# Designing a minibinder against the META domain protein from Nereida

Our target is the META domain protein from Nereida, possibly just one domain of it.

Target sequence: MCGGFYVCGAHKDMNCRHLPPNVSAVRCLHENRLPFVLCASLAACAANETITAYGAGDRVWRVSEINGAAFDAAATISFAAAGTVTGTAPCNTFTARQMAPYPWIELGPIAATKRACPDLAQETTFFETLSAVNTADVLGGTMILTAITDGETTAQMVLEAR

Starting binder sequence: SEEEEELIRESLELVEKIEKASPEEAVELMRQFIRKRKKFHKHASKESAKKLLRIMTKLHKVLFKRGLKELYVEVMAEQ

Structure prediction before any mutation:
Amino acid sequence: MCGGFYVCGAHKDMNCRHLPPNVSAVRCLHENRLPFVLCASLAACAANETITAYGAGDRVWRVSEINGAAFDAAATISFAAAGTVTGTAPCNTFTARQMAPYPWIELGPIAATKRACPDLAQETTFFETLSAVNTADVLGGTMILTAITDGETTAQMVLEAR
Amino acid sequence: SEEEEELIRESLELVEKIEKASPEEAVELMRQFIRKRKKFHKHASKESAKKLLRIMTKLHKVLFKRGLKELYVEVMAEQ
Repeated sequence: MCGGFYVCGAHKDMNCRHLPPNVSAVRCLHENRLPFVLCASLAACAANETITAYGAGDRVWRVSEINGAAFDAAATISFAAAGTVTGTAPCNTFTARQMAPYPWIELGPIAATKRACPDLAQETTFFETLSAVNTADVLGGTMILTAITDGETTAQMVLEAR
Repeated sequence: SEEEEELIRESLELVEKIEKASPEEAVELMRQFIRKRKKFHKHASKESAKKLLRIMTKLHKVLFKRGLKELYVEVMAEQ
């Protein structure tokens, strides 16, 4: 819907308010106020613009490397539901919110189960890295999640689609 | 392949131009980068995809440094 245009329900439509269907806020509506604002920020359609909509949402992503080293424990991430990240770390399952528009990543607190297993140290590395990343790059069946701090890469995770 | 290497080289050149461009000039350069990324999906080996992903990460560093993150989101949303 929001691929760079603002439509209420349909391209250039003005439908509106009470009506649930497709009410996009564009109401230019509002008649005289353009910025409608923005609050709306129109980017309000961000759900279509998160990483889910940019090649990540229909696949499960297996972690293959963290910080340049092979990651031998099992970890997967799913972005199938816009606004949410779920997955399986080496010992635990987890979920977090992720509402930033692609290519940006801003995970909310990670909620995970509390199992211990032999790979717990690798799980700690996985969660520390995942909590730090702030940008993603997806191309074909490869994804890179990167933490950029003060202009430098401070952590990175490579994933391959399964 | 030779085509993949050319796309990689051209993509890196675009990032370097975006780093120096005014915000207005940067919009068209961003559009060009996105178009090359789309072409790459159709023709890429895994090894070439990783090279382009590293160039995309360089672009993200430039966007952070220049305060262009939101502009890039808008350009991405056009396509």

Every structure and binding outcome you will meet here is a computed prediction, with no experiment behind it.

## 1. Lys46Gln and Lys69Asp

We begin in the binder, with Lys46Gln in helix 3 and Lys69Asp in helix 4. Lys46 forms a salt bridge with the target's Glu160, while Lys69 lies against the target's Trp104 and makes a backbone hydrogen bond to it.

The predicted consequence is greatly weakened binding. Gln46 keeps only a hydrogen bond to Glu160, and Asp69 still touches Trp104 but loses the backbone bond. Either loss could matter, and we keep the starting design.

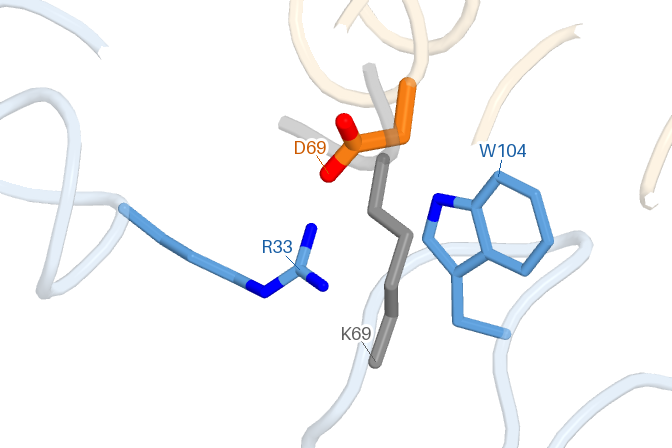
Lys69Asp near the target's Arg33 and Trp104, with the old side chain gray, the new one orange and target residues blue. The close-ups each come from a single predicted structure, whose polar contacts are dashed; the text follows the consensus of the predictions, so the two can differ.

## 2. Phe64Met

Now take Phe64Met, in helix 3, where the phenylalanine ring rests against the target's Trp104 and Ile148.

With methionine in place, predicted binding rises. It has the same partners, so the contacts alone don't explain the gain, though a flexible hydrophobic chain may fit them better than a rigid ring. We carry Met64 forward.

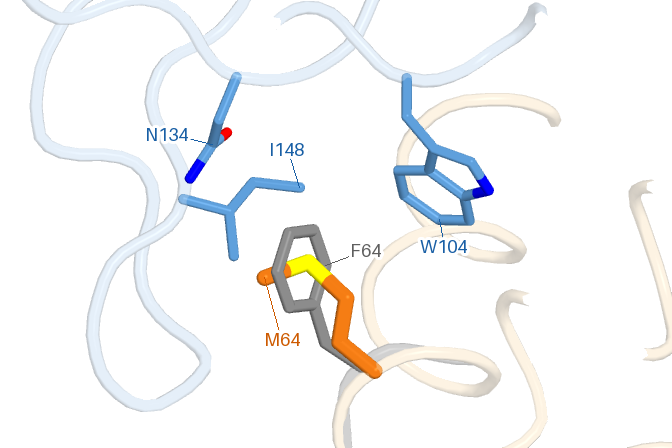
Phe64Met beside the target's Trp104, Asn134 and Ile148.

## 3. Met56Leu and Met64Thr

This variant combines Met56Leu and Met64Thr, both in helix 3. Met56 leans on the target's Asp137, and Met64 on its Trp104 and Ile148.

Following these mutations, the complex shows severely impaired binding in the prediction. The binder has no reliable placement, so we cannot read new contacts. Threonine may be too short and polar for position 64, but leucine could share the blame. We keep neither.

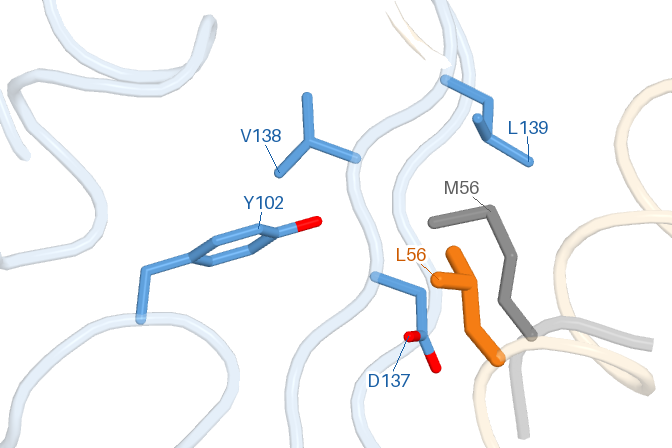
Met56Leu near the target's Tyr102, Asp137, Val138 and Leu139.

## 4. Lys61Phe and Met64Asp

Staying in helix 3, we have Lys61Phe and Met64Asp. Lys61 lies along the target's Ile148 and hydrogen-bonds to its Thr153, while Met64 covers the target's Trp104 and Ile148.

The consequence is much weaker predicted binding, again without a trustworthy pose. Phenylalanine's side chain cannot make that hydrogen bond, and aspartate brings a charge to a hydrophobic patch. Both are plausible causes, and both mutations are dropped.

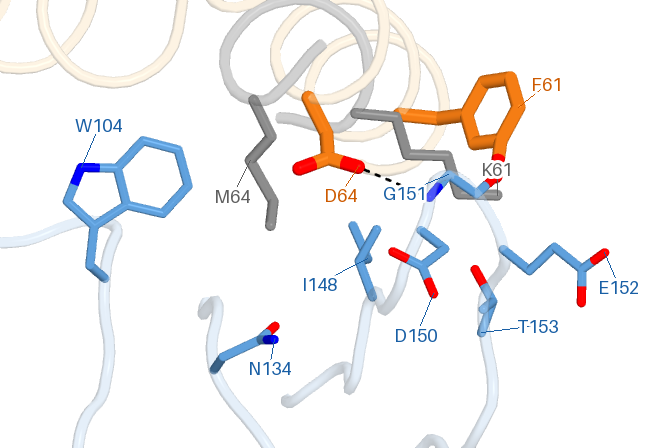
Lys61Phe and Met64Asp, with the target's Trp104, Ile148, Thr153 and nearby residues.

## 5. Met56Phe and Lys69Leu

Next come Met56Phe in helix 3 and Lys69Leu in helix 4. Recall that Met56 touches the target's Asp137, and Lys69 both touches and hydrogen-bonds to the target's Trp104.

With this pair in place, modelled binding falls sharply. The new residues keep those neighbors, but the backbone bond disappears and the binder shifts. Its Arg37 gains a salt bridge to the target's Asp137, while its Thr57 and His60 lose hydrogen bonds to the target's Asp137 and Thr135, respectively. That disturbance probably explains the fall, whichever mutation causes it, and we discard both.

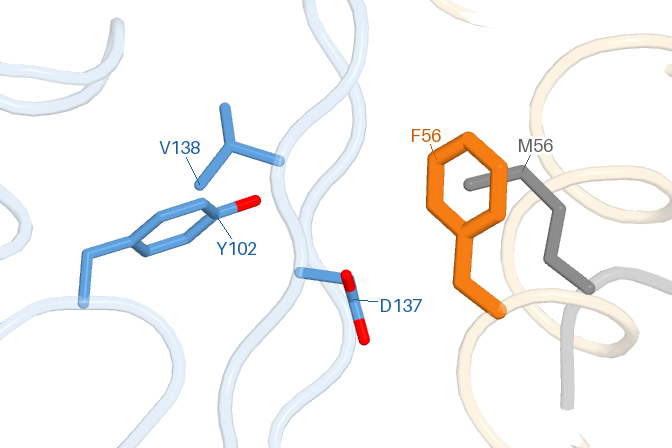
Met56Phe near the target's Tyr102, Asp137 and Val138.

## 6. Met76Gly

Met76Gly removes a helix 4 side chain that sits against the target's Tyr54 and Tyr102.

Following this mutation, the complex shows essentially unchanged predicted binding. Glycine only grazes Tyr54, and the binder's Thr57 and His60 lose their hydrogen bonds to the target's Asp137. New contacts may compensate: the binder's Arg37 bonds to that aspartate and to the backbone of Tyr54, and its His41 meets the target's Leu139. With nothing gained, Met76 stays.

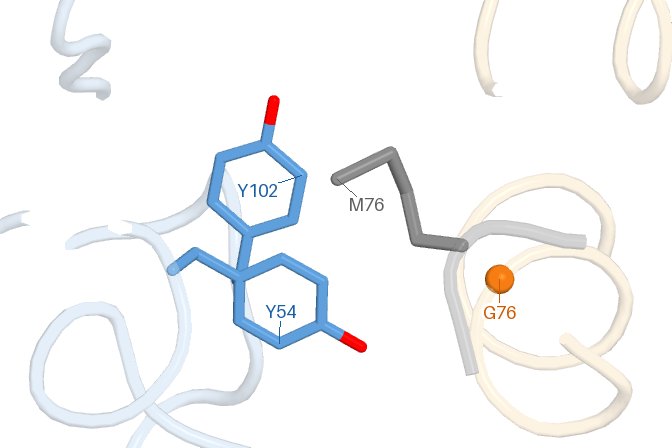
Met76Gly beside the target's Tyr54 and Tyr102.

## 7. Val73Lys

Also in helix 4 is Val73Lys. The valine nestles against the target's Pro101.

The computed consequence is drastically weakened binding. Lysine merely brushes the target's Pro101 and Trp104. The binder also loses the backbone bond from Lys69 to Trp104, the bond from His60 to the target's Thr135, and the contact of Met76 with the target's Tyr54. A compact hydrophobic residue seems to seat this helix better than a long charged one, so we retain valine.

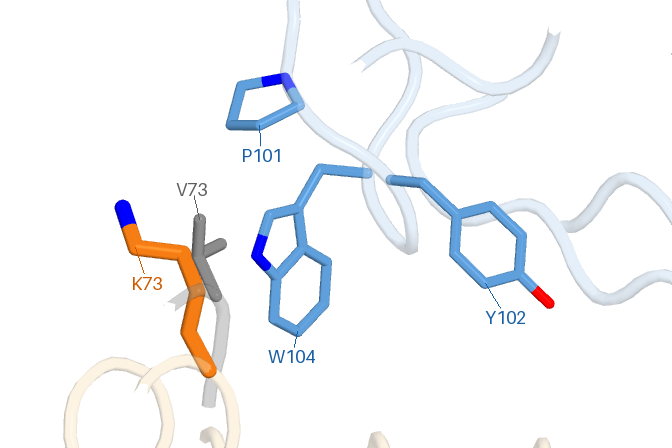
Val73Lys beside the target's Pro101, Tyr102 and Trp104.

## 8. Thr57Val and His60Asn

Back in helix 3, consider Thr57Val with His60Asn. Thr57 hydrogen-bonds to the target's Asp137 and touches its Thr146. His60 sits against the target's Pro103, Trp104 and Thr135, and hydrogen-bonds to Thr135 and Asp137.

With both in place, predicted binding rises. Val57 makes only glancing contacts, including the target's Ile144, Thr146 and Ile148. Asn60 still meets Trp104 and Thr135 and keeps the bond to Asp137. Elsewhere, the binder's Arg37 loses its bond to the backbone of the target's Val138.

Notice that the prediction improves despite lost hydrogen bonds. Perhaps the smaller asparagine fits more easily, or valine suits its partly hydrophobic surroundings. We cannot divide the credit, and both join Met64 in the best design so far.

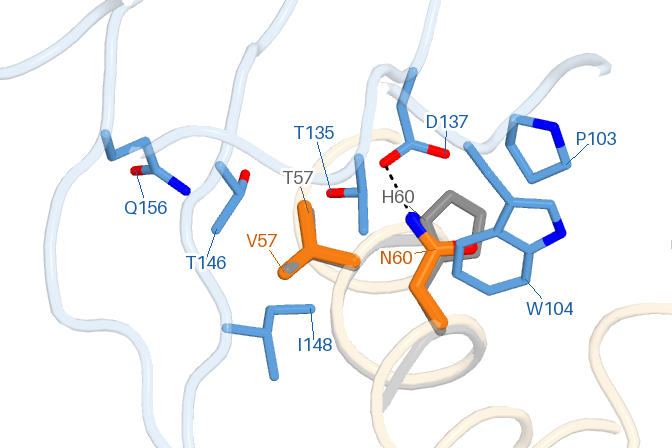
His60Asn and Thr57Val, with the target's Trp104, Thr135, Asp137, Thr146 and nearby residues.

## 9. Ser11Ala and Arg37Lys

Here we have Ser11Ala in helix 1 and Arg37Lys in helix 2. Ser11 has no stable contact with the target, and Arg37 now only skims the target's Tyr102 and Leu139.

Following these mutations, modelled binding is about the same. Ala11 has no steady partner either, and Lys37 grazes Leu139. Both positions seem peripheral in this design, and we adopt neither change.

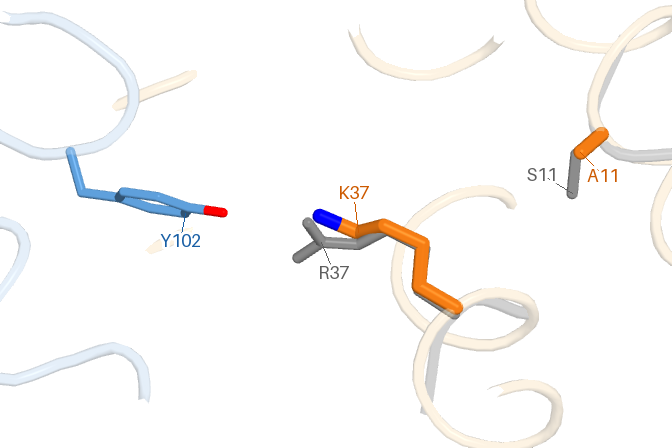
Arg37Lys and Ser11Ala, shown with the target's Tyr102.

## 10. His41Glu and His43Ile

His41Glu and His43Ile fall in the loop between helices 2 and 3. Neither histidine holds a steady contact with the target.

The predicted consequence is preserved binding. Glu41 settles against the target's Leu139, while Ile43 has no regular partner. A charged side chain probably gains little from touching leucine, and we keep the histidines.

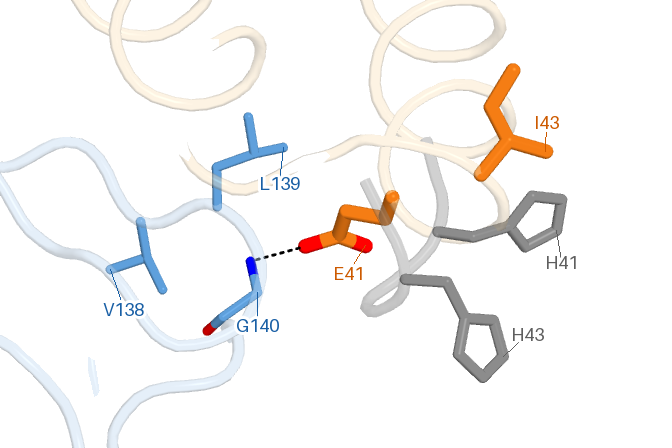
His41Glu and His43Ile, with the target's Val138, Leu139 and Gly140.

## 11. Leu53Ser and Met64His

Now for Leu53Ser and Met64His, in helix 3. Leu53 nests among the target's Asp137, Val138, Leu139, Thr142 and Ile144, and Met64 meets the target's Trp104 and Ile148.

With these in place, predicted binding falls steeply. Ser53 hydrogen-bonds to Asp137 and still touches Ile144, but His64 finds no stable partner. The binder shifts, its Phe40 leaving Leu139 and its Asn60 losing the bond to Asp137. New polar links, including a salt bridge from the binder's Lys46 to the target's Glu65, apparently cannot replace the hydrophobic packing. We drop the pair.

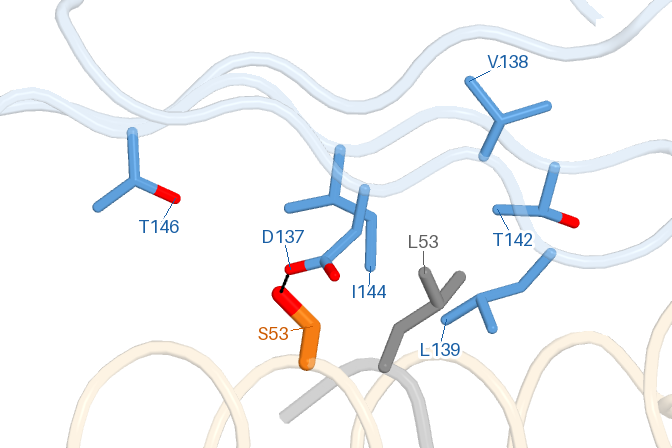
Leu53Ser among the target's Asp137, Val138, Leu139, Thr142, Ile144 and Thr146.

## 12. Met64Trp

Met64Trp puts the largest aromatic side chain where methionine touches the target's Trp104 and Ile148.

Following this mutation, the complex shows impaired predicted binding. The new ring keeps Trp104 and reaches the target's Asn134, but gives up Ile148. Since methionine also outperforms phenylalanine, this site seems to reward flexible fit over bulk. Met64 stays.

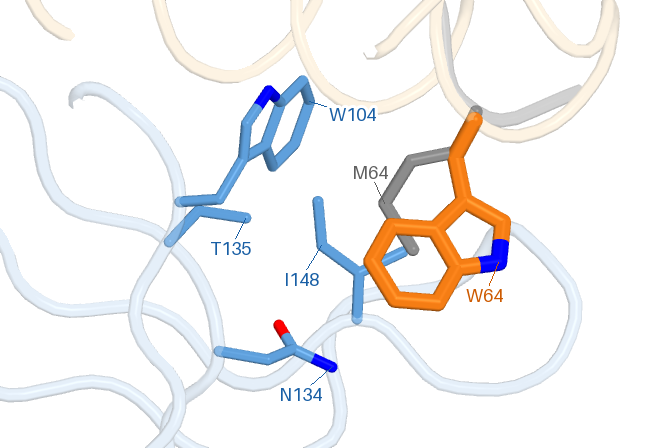
Met64Trp with the target's Trp104, Asn134, Thr135 and Ile148.

## 13. Leu52Thr and Lys61Tyr

This variant makes Leu52Thr and Lys61Tyr in helix 3. Leu52 rests on the target's Leu139, and Lys61 spans the target's Ile148 and Thr153.

The consequence is far weaker modelled binding. Thr52 hardly reaches the target's Asp137 and Leu139, and Tyr61 lies against the target's Asp150 and Gly151. The binder moves, and despite new contacts from its Arg37, His41 and Ala44, its Leu53 comes away from the target's Asp137, Val138 and Leu139. Unseating that leucine is a likely cost, though either mutation could be responsible. We keep neither.

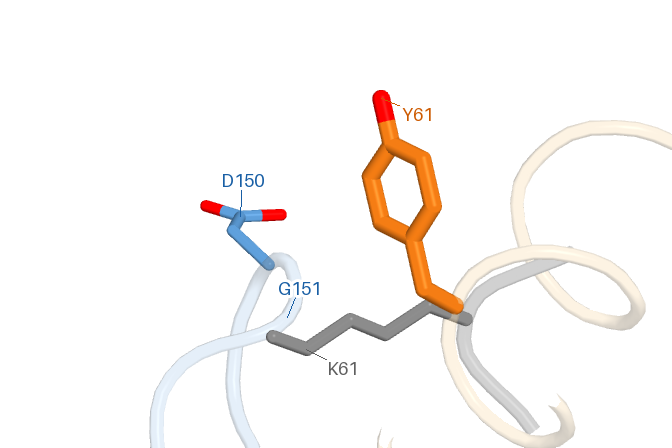
Lys61Tyr near the target's Asp150 and Gly151, with the old binder overlaid on the new pose.

## 14. Leu52Phe and Leu63Ala

Take Leu52Phe and Leu63Ala, again in helix 3. These leucines touch the target's Leu139 and Trp104, respectively.

With both replaced, predicted binding stays level. Each new residue keeps its partner, and the binder's Met76 adds a backbone hydrogen bond to the target's Tyr54. These positions may accept nonpolar side chains of different sizes, unless the effects cancel. The leucines remain.

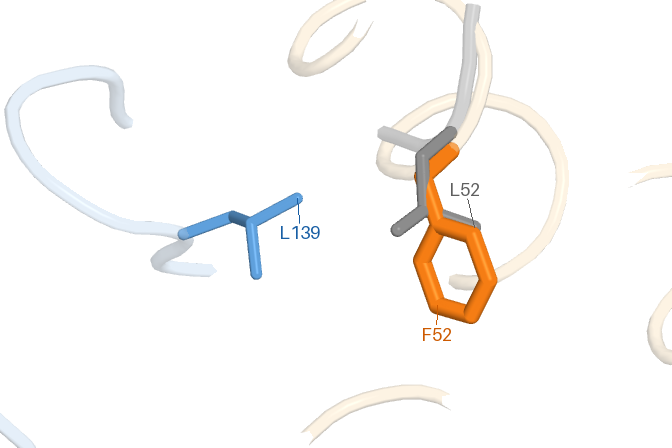
Leu52Phe beside the target's Leu139.

## 15. Ile34Phe and Arg37Lys

In helix 2, we pair Ile34Phe with Arg37Lys. Ile34 has no persistent target contact, and Arg37 brushes the target's Tyr102 and Leu139.

Following these mutations, computed binding is largely unchanged. Phe34 finds no steady partner, and Lys37 lightly touches the target's Tyr102, Val138 and Leu139. Such loose contact probably contributes little, and neither mutation is kept.

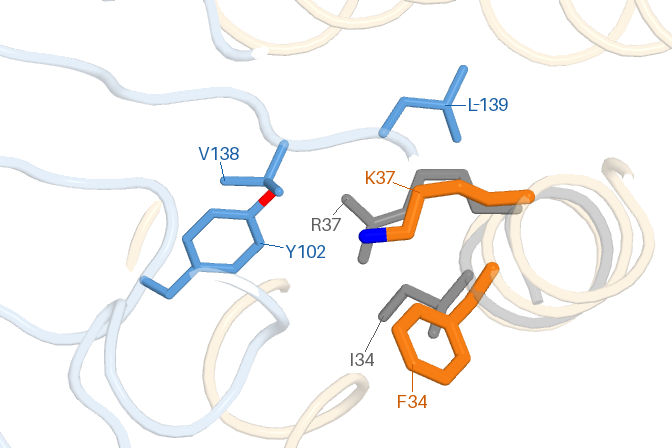
Arg37Lys and Ile34Phe, with the target's Tyr102, Val138 and Leu139.

## 16. His41Glu

Here His41Glu appears alone, replacing a loop histidine that has no steady target partner.

The consequence is preserved binding in the prediction. Glu41 again lies against the target's Leu139, which suggests that this extra contact adds little. We leave His41 in place.

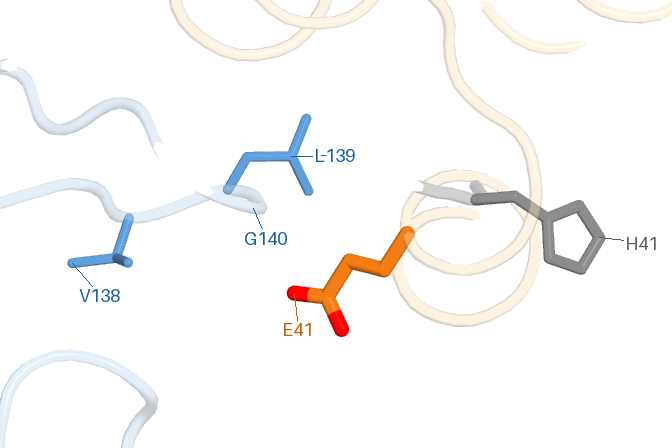
His41Glu near the target's Val138, Leu139 and Gly140, with the old binder overlaid on the new pose.

## What this target wants

The best design overall is variant 8, carrying Thr57Val, His60Asn and Phe64Met. Its predicted binding is far better than at the start, and its interface is modelled with confidence.

Final binder sequence: SEEEEELIRESLELVEKIEKASPEEAVELMRQFIRKRKKFHKHASKESAKKLLRIMVKLNKVLMKRGLKELYVEVMAEQ

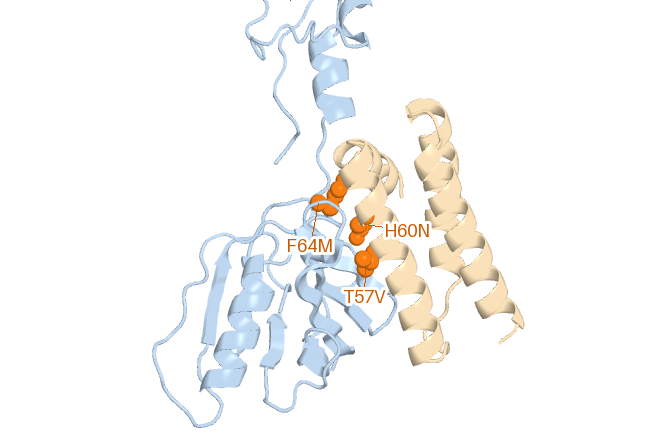
The final complex, with the target pale blue, the binder pale orange and side chains that differ from the start as orange spheres.

So, what do the predictions favor? Helices 3 and 4 carry most of the interface. The target's Leu139 region favors hydrophobic cover from the binder's Phe40, Leu52 and Leu53. The target's Trp104 and Ile148 favor a flexible methionine at binder position 64, and its Pro101 a compact valine at 73. Near the target's Asp137, the preferred pairing is nonpolar Val57 with hydrogen-bonding Asn60, alongside Met56.

The favored design also keeps Lys61 bonded to the target's Thr153, Lys69 to its Trp104 and Lys50 to its Glu65, with Tyr72 on the target's Pro103. Binder positions 11, 34, 37, 41, 43, 63 and 76 appear to tolerate the changes tried.

The predictions argue most directly against tryptophan at 64 and lysine at 73. On the less certain evidence of paired mutations, they also disfavor polar residues at 52, 53 and 64, aromatic rings at 61, and replacing Met56 or Lys69.